Variants of a minibinder against a Micromonospora sigma factor

The target is a sigma factor, or possibly one domain of it, from an unclassified Micromonospora. Its site is a helical surface that mixes aliphatic side chains with glutamines and acidic residues.

Target sequence: MTYEEFADMRLAPLLRYAVMLTGDPHQAQDLVQEAMVRVQLNWRRVARADSPERYVRRMLTNLAQWVAQHPGQVNPVR

Starting binder, 94 residues: MTLEEAIKKAIAAYKETAEEVKKKGVDEKTLKAFEEGIKNFEEVAAKLAKGEVKFQDLKKASPVLWMTLLEGGEPKAARKALNAWVKVRVAARQ

Predicted structure:
Amino acid sequence: MTYEEFADMRLAPLLRYAVMLTGDPHQAQDLVQEAMVRVQLNWRRVARADSPERYVRRMLTNLAQWVAQHPGQVNPVR
Amino acid sequence: MTLEEAIKKAIAAYKETAEEVKKKGVDEKTLKAFEEGIKNFEEVAAKLAKGEVKFQDLKKASPVLWMTLLEGGEPKAARKALNAWVKVRVAARQ
């Protein structure tokens, strides 16, 4: 499965999950965009996970929690 | 791929996607979102030519287009728009 195939299949459910986490569609869109950048850069690692979707959902949860604790700060890349 | 190449490809992808969804008769809100997204990318391209681009400029250029496409029943177009933007952000970090 390629990154593009994963993104095509999972973008909508990942966005809905991010809206649930943030309560704000604009923040959710920003979080999914950042998560998908990290997924593309690390696709070999993500693709080897038992569930790539669960891996990315966990990443979104961690990003949402970090943003909530550090308003206005830049997240570390990687 | 260079950041300039990624931005040029994103503009082309947005224009192509806009024409595809226009043929389906999507509402004016969706077409305005495409126009705003293209304008944002063109502004980033102009700043890049001047050596003035910052990462925050790329983040602000990200349009809300793909959510509007999802709500309008255009999931493939939404994924194309998002993927083009993701590639710009990846290139910016390299």

The binder met the site mainly through its third and fourth helices. All structures and binding outcomes were computed from modelled interfaces, and none was measured. Each variant was made from the working design, the best binder up to that point, and compared with it.

In terms of binding the target, alanine in place of the binder's Ser62 was predicted to be about on par with the starting design. The serine, on the third helix, had hydrogen-bonded to the target's Gln33, whereas alanine made no lasting contact. That bond apparently contributed little, and the serine stayed.

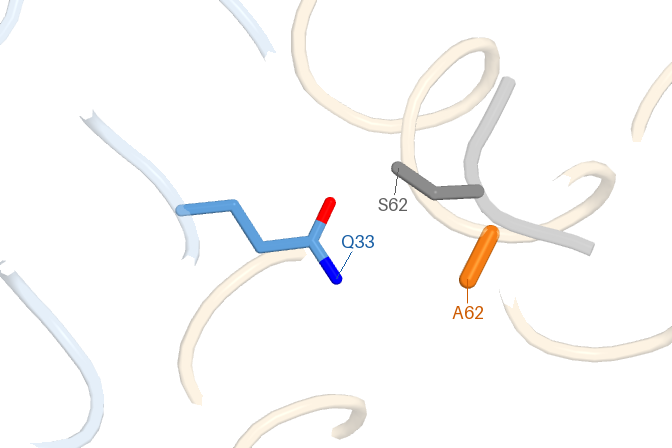
Alanine in place of Ser62 near the target's Gln33, with the old side chain gray, the new one orange and target residues blue. The close-ups each come from a single predicted structure, whose polar contacts are dashed; only those that persist from model to model count as bonds in the text.

With arginine in place of Pro63, on the same helix, predicted affinity was far higher. Proline had offered only a backbone hydrogen bond to the target's Gln29. Arginine lay against the target's His26, Gln29 and Asp30, hydrogen-bonding to Gln29 and the His26 backbone and forming a salt bridge with Asp30. A long, positive side chain seemed well suited to this polar, acidic patch, and the variant became the working design.

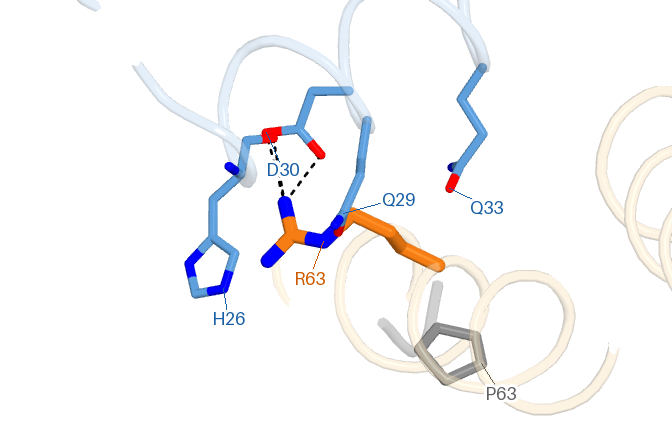
Arginine in place of Pro63, with the target's His26, Gln29, Asp30 and Gln33.

Modelled binding with lysine in place of Arg79, on the fourth helix, was weaker. Arginine had rested on the target's Glu4 and Ala7 and formed a salt bridge with Asp8. Lysine kept the bridge and the Ala7 contact but lost Glu4, suggesting that arginine's broader tip mattered as well as its charge.

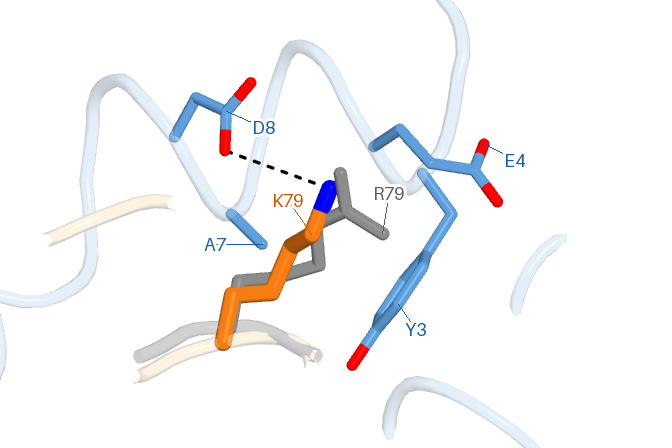
Lysine in place of Arg79, with the target's Glu4, Ala7 and Asp8.

With methionine in place of Arg89, late in the fourth helix, computed affinity came out about even. Methionine preserved the packing against the target's Val37 but gave up a salt bridge to Glu34, which therefore looked dispensable. The working design was unchanged.

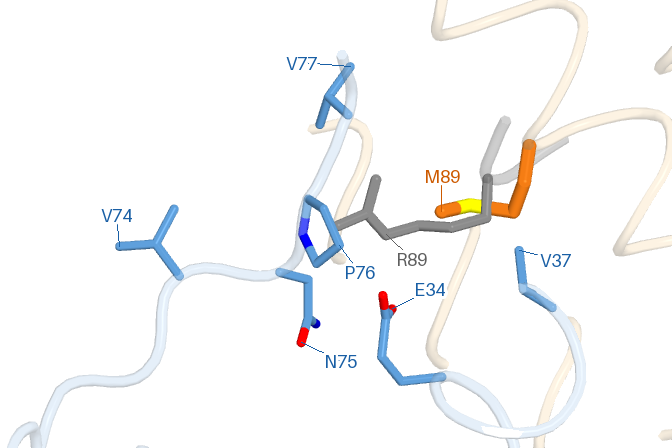
Methionine in place of Arg89, with the target's Glu34 and Val37.

Tyrosine in place of Arg63, together with glutamate in place of Leu82, made the binder far inferior in predicted binding. The complex could not be modelled with confidence. Tyrosine removed the charge that paired with the target's Asp30, while glutamate put a charge where leucine, on the fourth helix, had nestled against the target's Leu11, Gln33 and Met36. Either replacement could have been responsible.

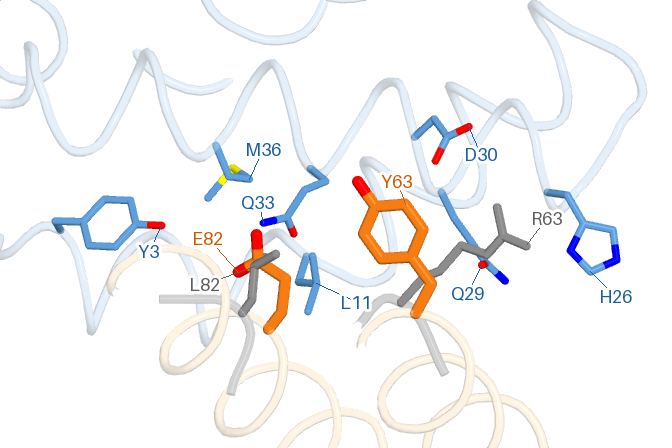
Tyrosine in place of Arg63 and glutamate in place of Leu82, with the target's Leu11, His26, Asp30 and Met36.

For glutamate in place of Arg79 combined with tyrosine in place of Arg89, the expected affinity was far lower. No reliable binding arrangement emerged. The pair removed the positive partners of the target's Asp8 and Glu34. Repulsion between the new glutamate and Asp8 was plausible, but this variant could not separate the replacements.

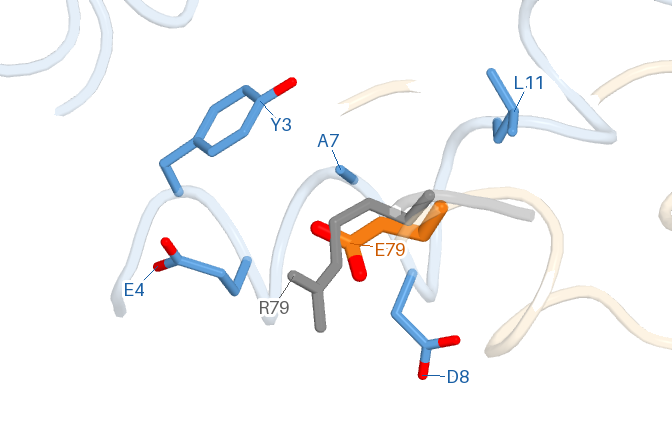
Glutamate in place of Arg79, with the target's Glu4, Ala7 and Asp8.

Predicted binding with proline in place of Arg89 and glycine in place of Arg93 was stronger. Proline still touched the target's Val37, without the Glu34 salt bridge, and glycine, in the terminal loop, gave up arginine's contact with the target's Val77. The binder's Val86 gained packing against the target's Leu41, while the binder's Leu82 lost it against Gln33. These shifts did not clearly explain the gain, and neither replacement could be credited alone. Both entered the working design.

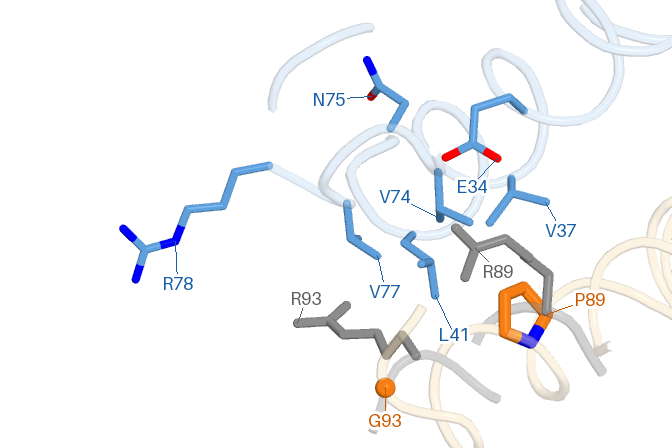
Proline in place of Arg89 and glycine in place of Arg93, with the target's Glu34, Val37, Leu41 and Val77.

With glutamine in place of Trp66, on the third helix, modelled affinity came out far behind. Tryptophan had covered the target's Leu11, Val32 and Gln33 and hydrogen-bonded to Gln33, which glutamine only grazed. The binder's Lys59 and Arg63 also lost backbone hydrogen bonds with the target, so the large ring probably helped seat the whole helix.

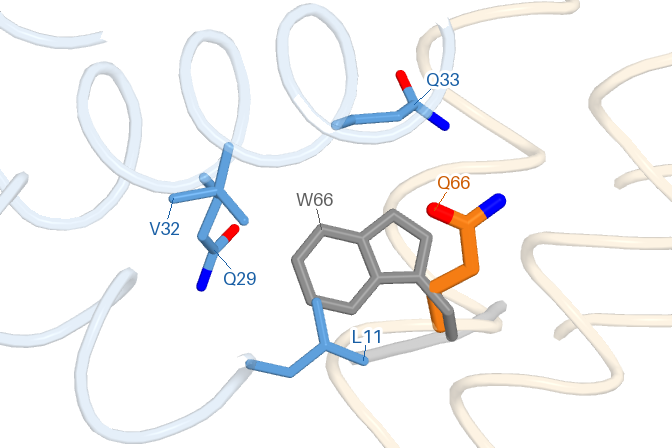
Glutamine in place of Trp66, with the target's Leu11, Val32 and Gln33.

Glutamate in place of Arg79, this time alone, left the binder far inferior in computed binding. The model again gave no trustworthy placement. Reversing the charge facing the target's Glu4 and Asp8 was thus enough by itself, presumably because it turned attraction into repulsion.

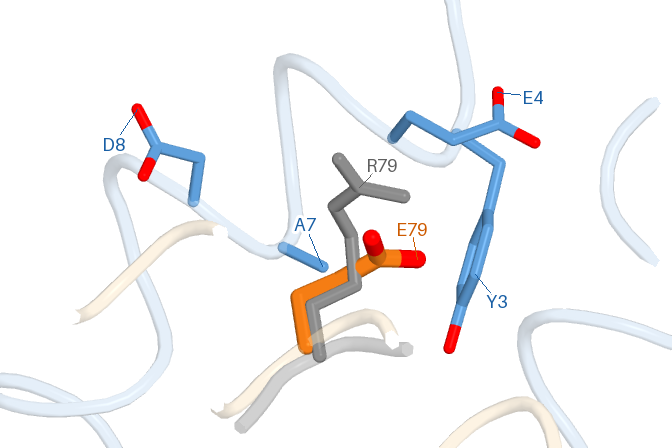
Glutamate in place of Arg79, with the target's Tyr3, Glu4, Ala7 and Asp8.

With asparagine in place of Arg79, predicted affinity was lower. Asparagine touched the target's Ala7 and hydrogen-bonded to Asp8, but did not reach Glu4. A short, neutral amide seemed only a partial substitute for arginine.

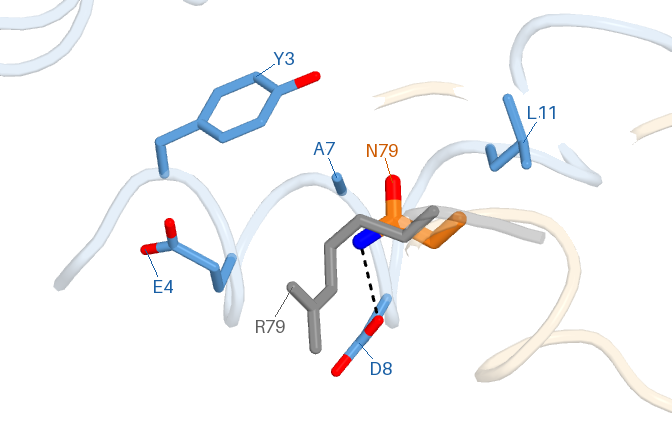
Asparagine in place of Arg79, with the target's Glu4, Ala7 and Asp8.

Expected binding with asparagine in place of Val90 was about the same. Valine, near the end of the fourth helix, had leaned on the target's Leu41, while asparagine merely brushed Leu41 and Arg78. This edge of the interface appeared tolerant, and valine was retained.

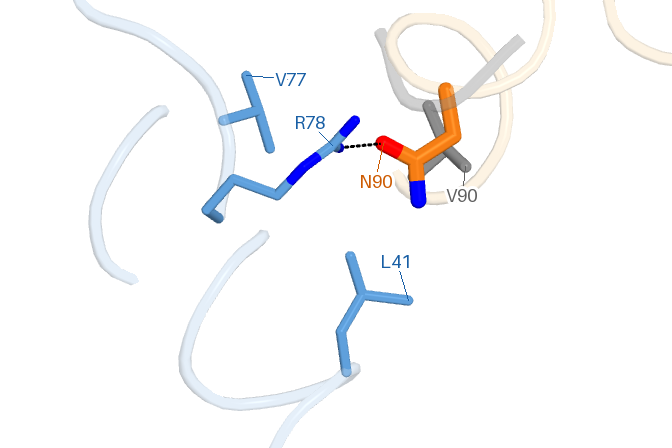
Asparagine in place of Val90, with the target's Leu41, Val77 and Arg78.

With aspartate in place of Arg79, computed affinity came out far behind. Aspartate kept contact with the target's Ala7 but set its negative charge close to Asp8, where the salt bridge had been. Since the similarly sized asparagine had cost less, repulsion was the likely added penalty.

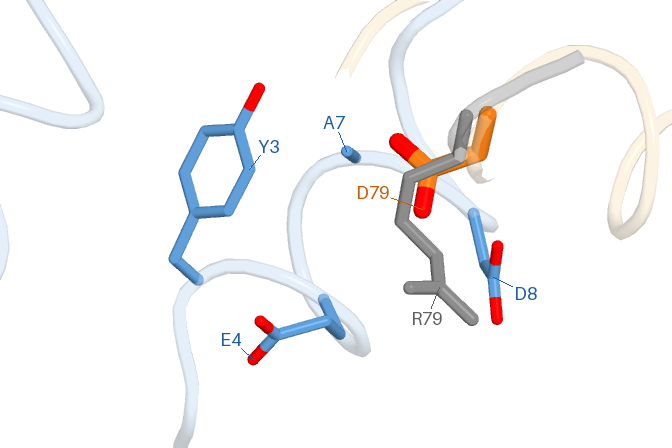
Aspartate in place of Arg79, with the target's Glu4, Ala7 and Asp8.

Valine in place of Met67, on the third helix, was predicted to make a superior binder. Methionine had touched the target's Leu15 and Gln29. Valine kept only Gln29, but the binder's Leu70 gained contact with the target's Ala12. The smaller side chain may have let the helix settle closer there, and it was carried forward.

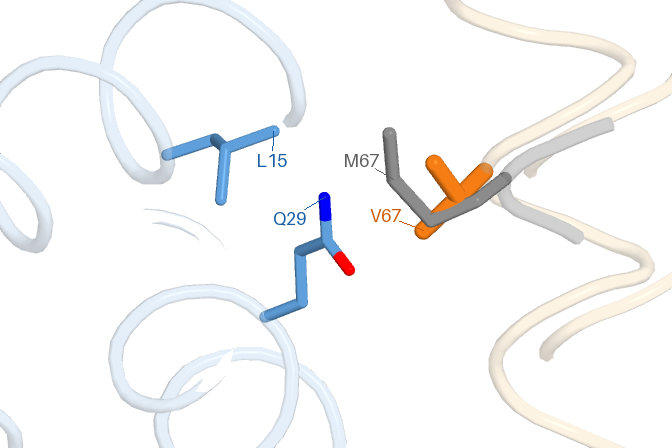
Valine in place of Met67, with the target's Leu15 and Gln29.

For leucine in place of Glu71 together with glutamine in place of Arg79, modelled affinity was far lower. Glutamate, on the third helix, had scarcely reached the target's Gln29, and leucine found no stable partner. Glutamine kept the target's Ala7 but lost Glu4 and the Asp8 salt bridge. Earlier variants made position 79 the likelier cause, though it was not isolated here.

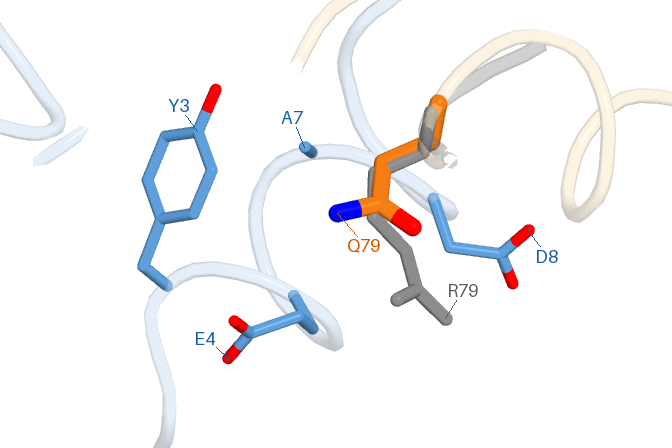
Glutamine in place of Arg79, with the target's Glu4, Ala7 and Asp8.

Predicted binding with histidine in place of Arg79 was far weaker. Histidine lay against the target's Leu11 and hydrogen-bonded to the Asp8 backbone, abandoning Glu4, Ala7 and the salt bridge. Its short, mostly uncharged ring seemed a poor match for the acidic side chains.

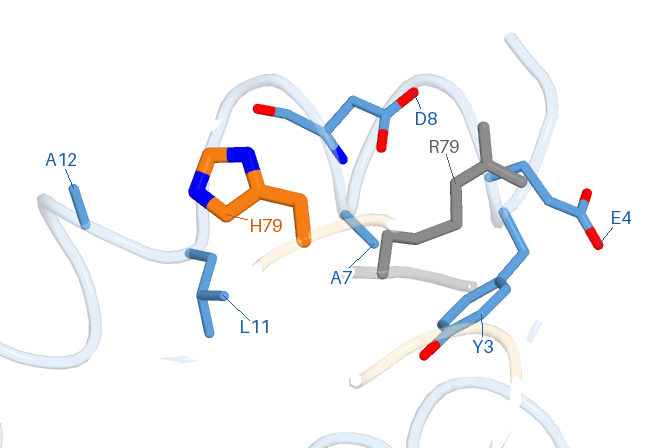
Histidine in place of Arg79, with the target's Glu4, Ala7, Asp8 and Leu11.

With leucine in place of Trp66, expected affinity came out far behind. Leucine touched the target's Gln33 but lost the hydrogen bond to it, along with the packing against Leu11, Gln29 and Val32. As glutamine had also fared badly, the position seemed to need tryptophan's breadth, which neither a polar nor a greasy smaller side chain supplied.

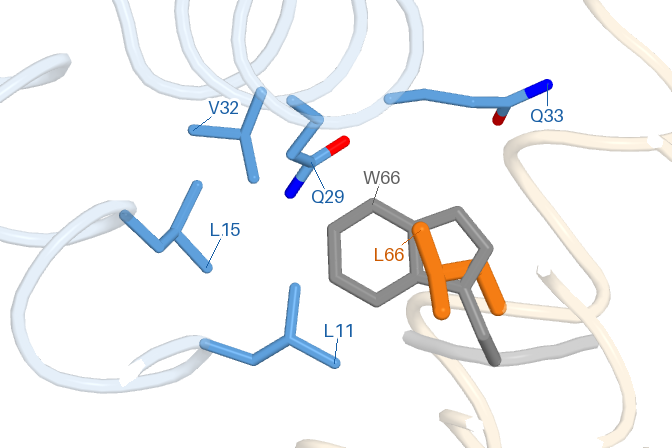
Leucine in place of Trp66, with the target's Leu11, Gln29, Val32 and Gln33.

The best design overall carried arginine in place of Pro63, valine in place of Met67, proline in place of Arg89 and glycine in place of Arg93. Its interface was modelled confidently, and its predicted binding was far better than the starting design's.

Final sequence: MTLEEAIKKAIAAYKETAEEVKKKGVDEKTLKAFEEGIKNFEEVAAKLAKGEVKFQDLKKASRVLWVTLLEGGEPKAARKALNAWVKVPVAAGQ

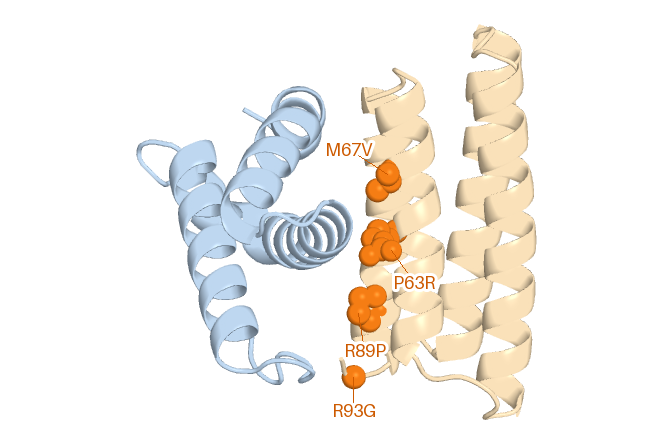
The final complex, with the target pale blue, the binder pale orange and side chains that differ from the start as orange spheres.

For this target, the predictions favored a large aromatic side chain flanked by arginines. The binder's Trp66 covered the target's Leu11, Gln29, Val32 and Gln33. The binder's Arg63 paired with the target's Asp30 and the His26 backbone, and its Arg79 served the target's Glu4, Ala7 and Asp8 better than any alternative tried, even lysine. A compact valine was preferred to methionine at binder position 67. The binder's Leu82 and Val86 supplied nonpolar packing against the target's Leu11, Met36, Val37 and Leu41, although neither was tested alone. Binder positions 62, 89 and 90 looked more forgiving. The predictions weighed against shrinking the binder's Trp66, shortening or neutralizing its Arg79, and placing a negative charge opposite the target's Asp8.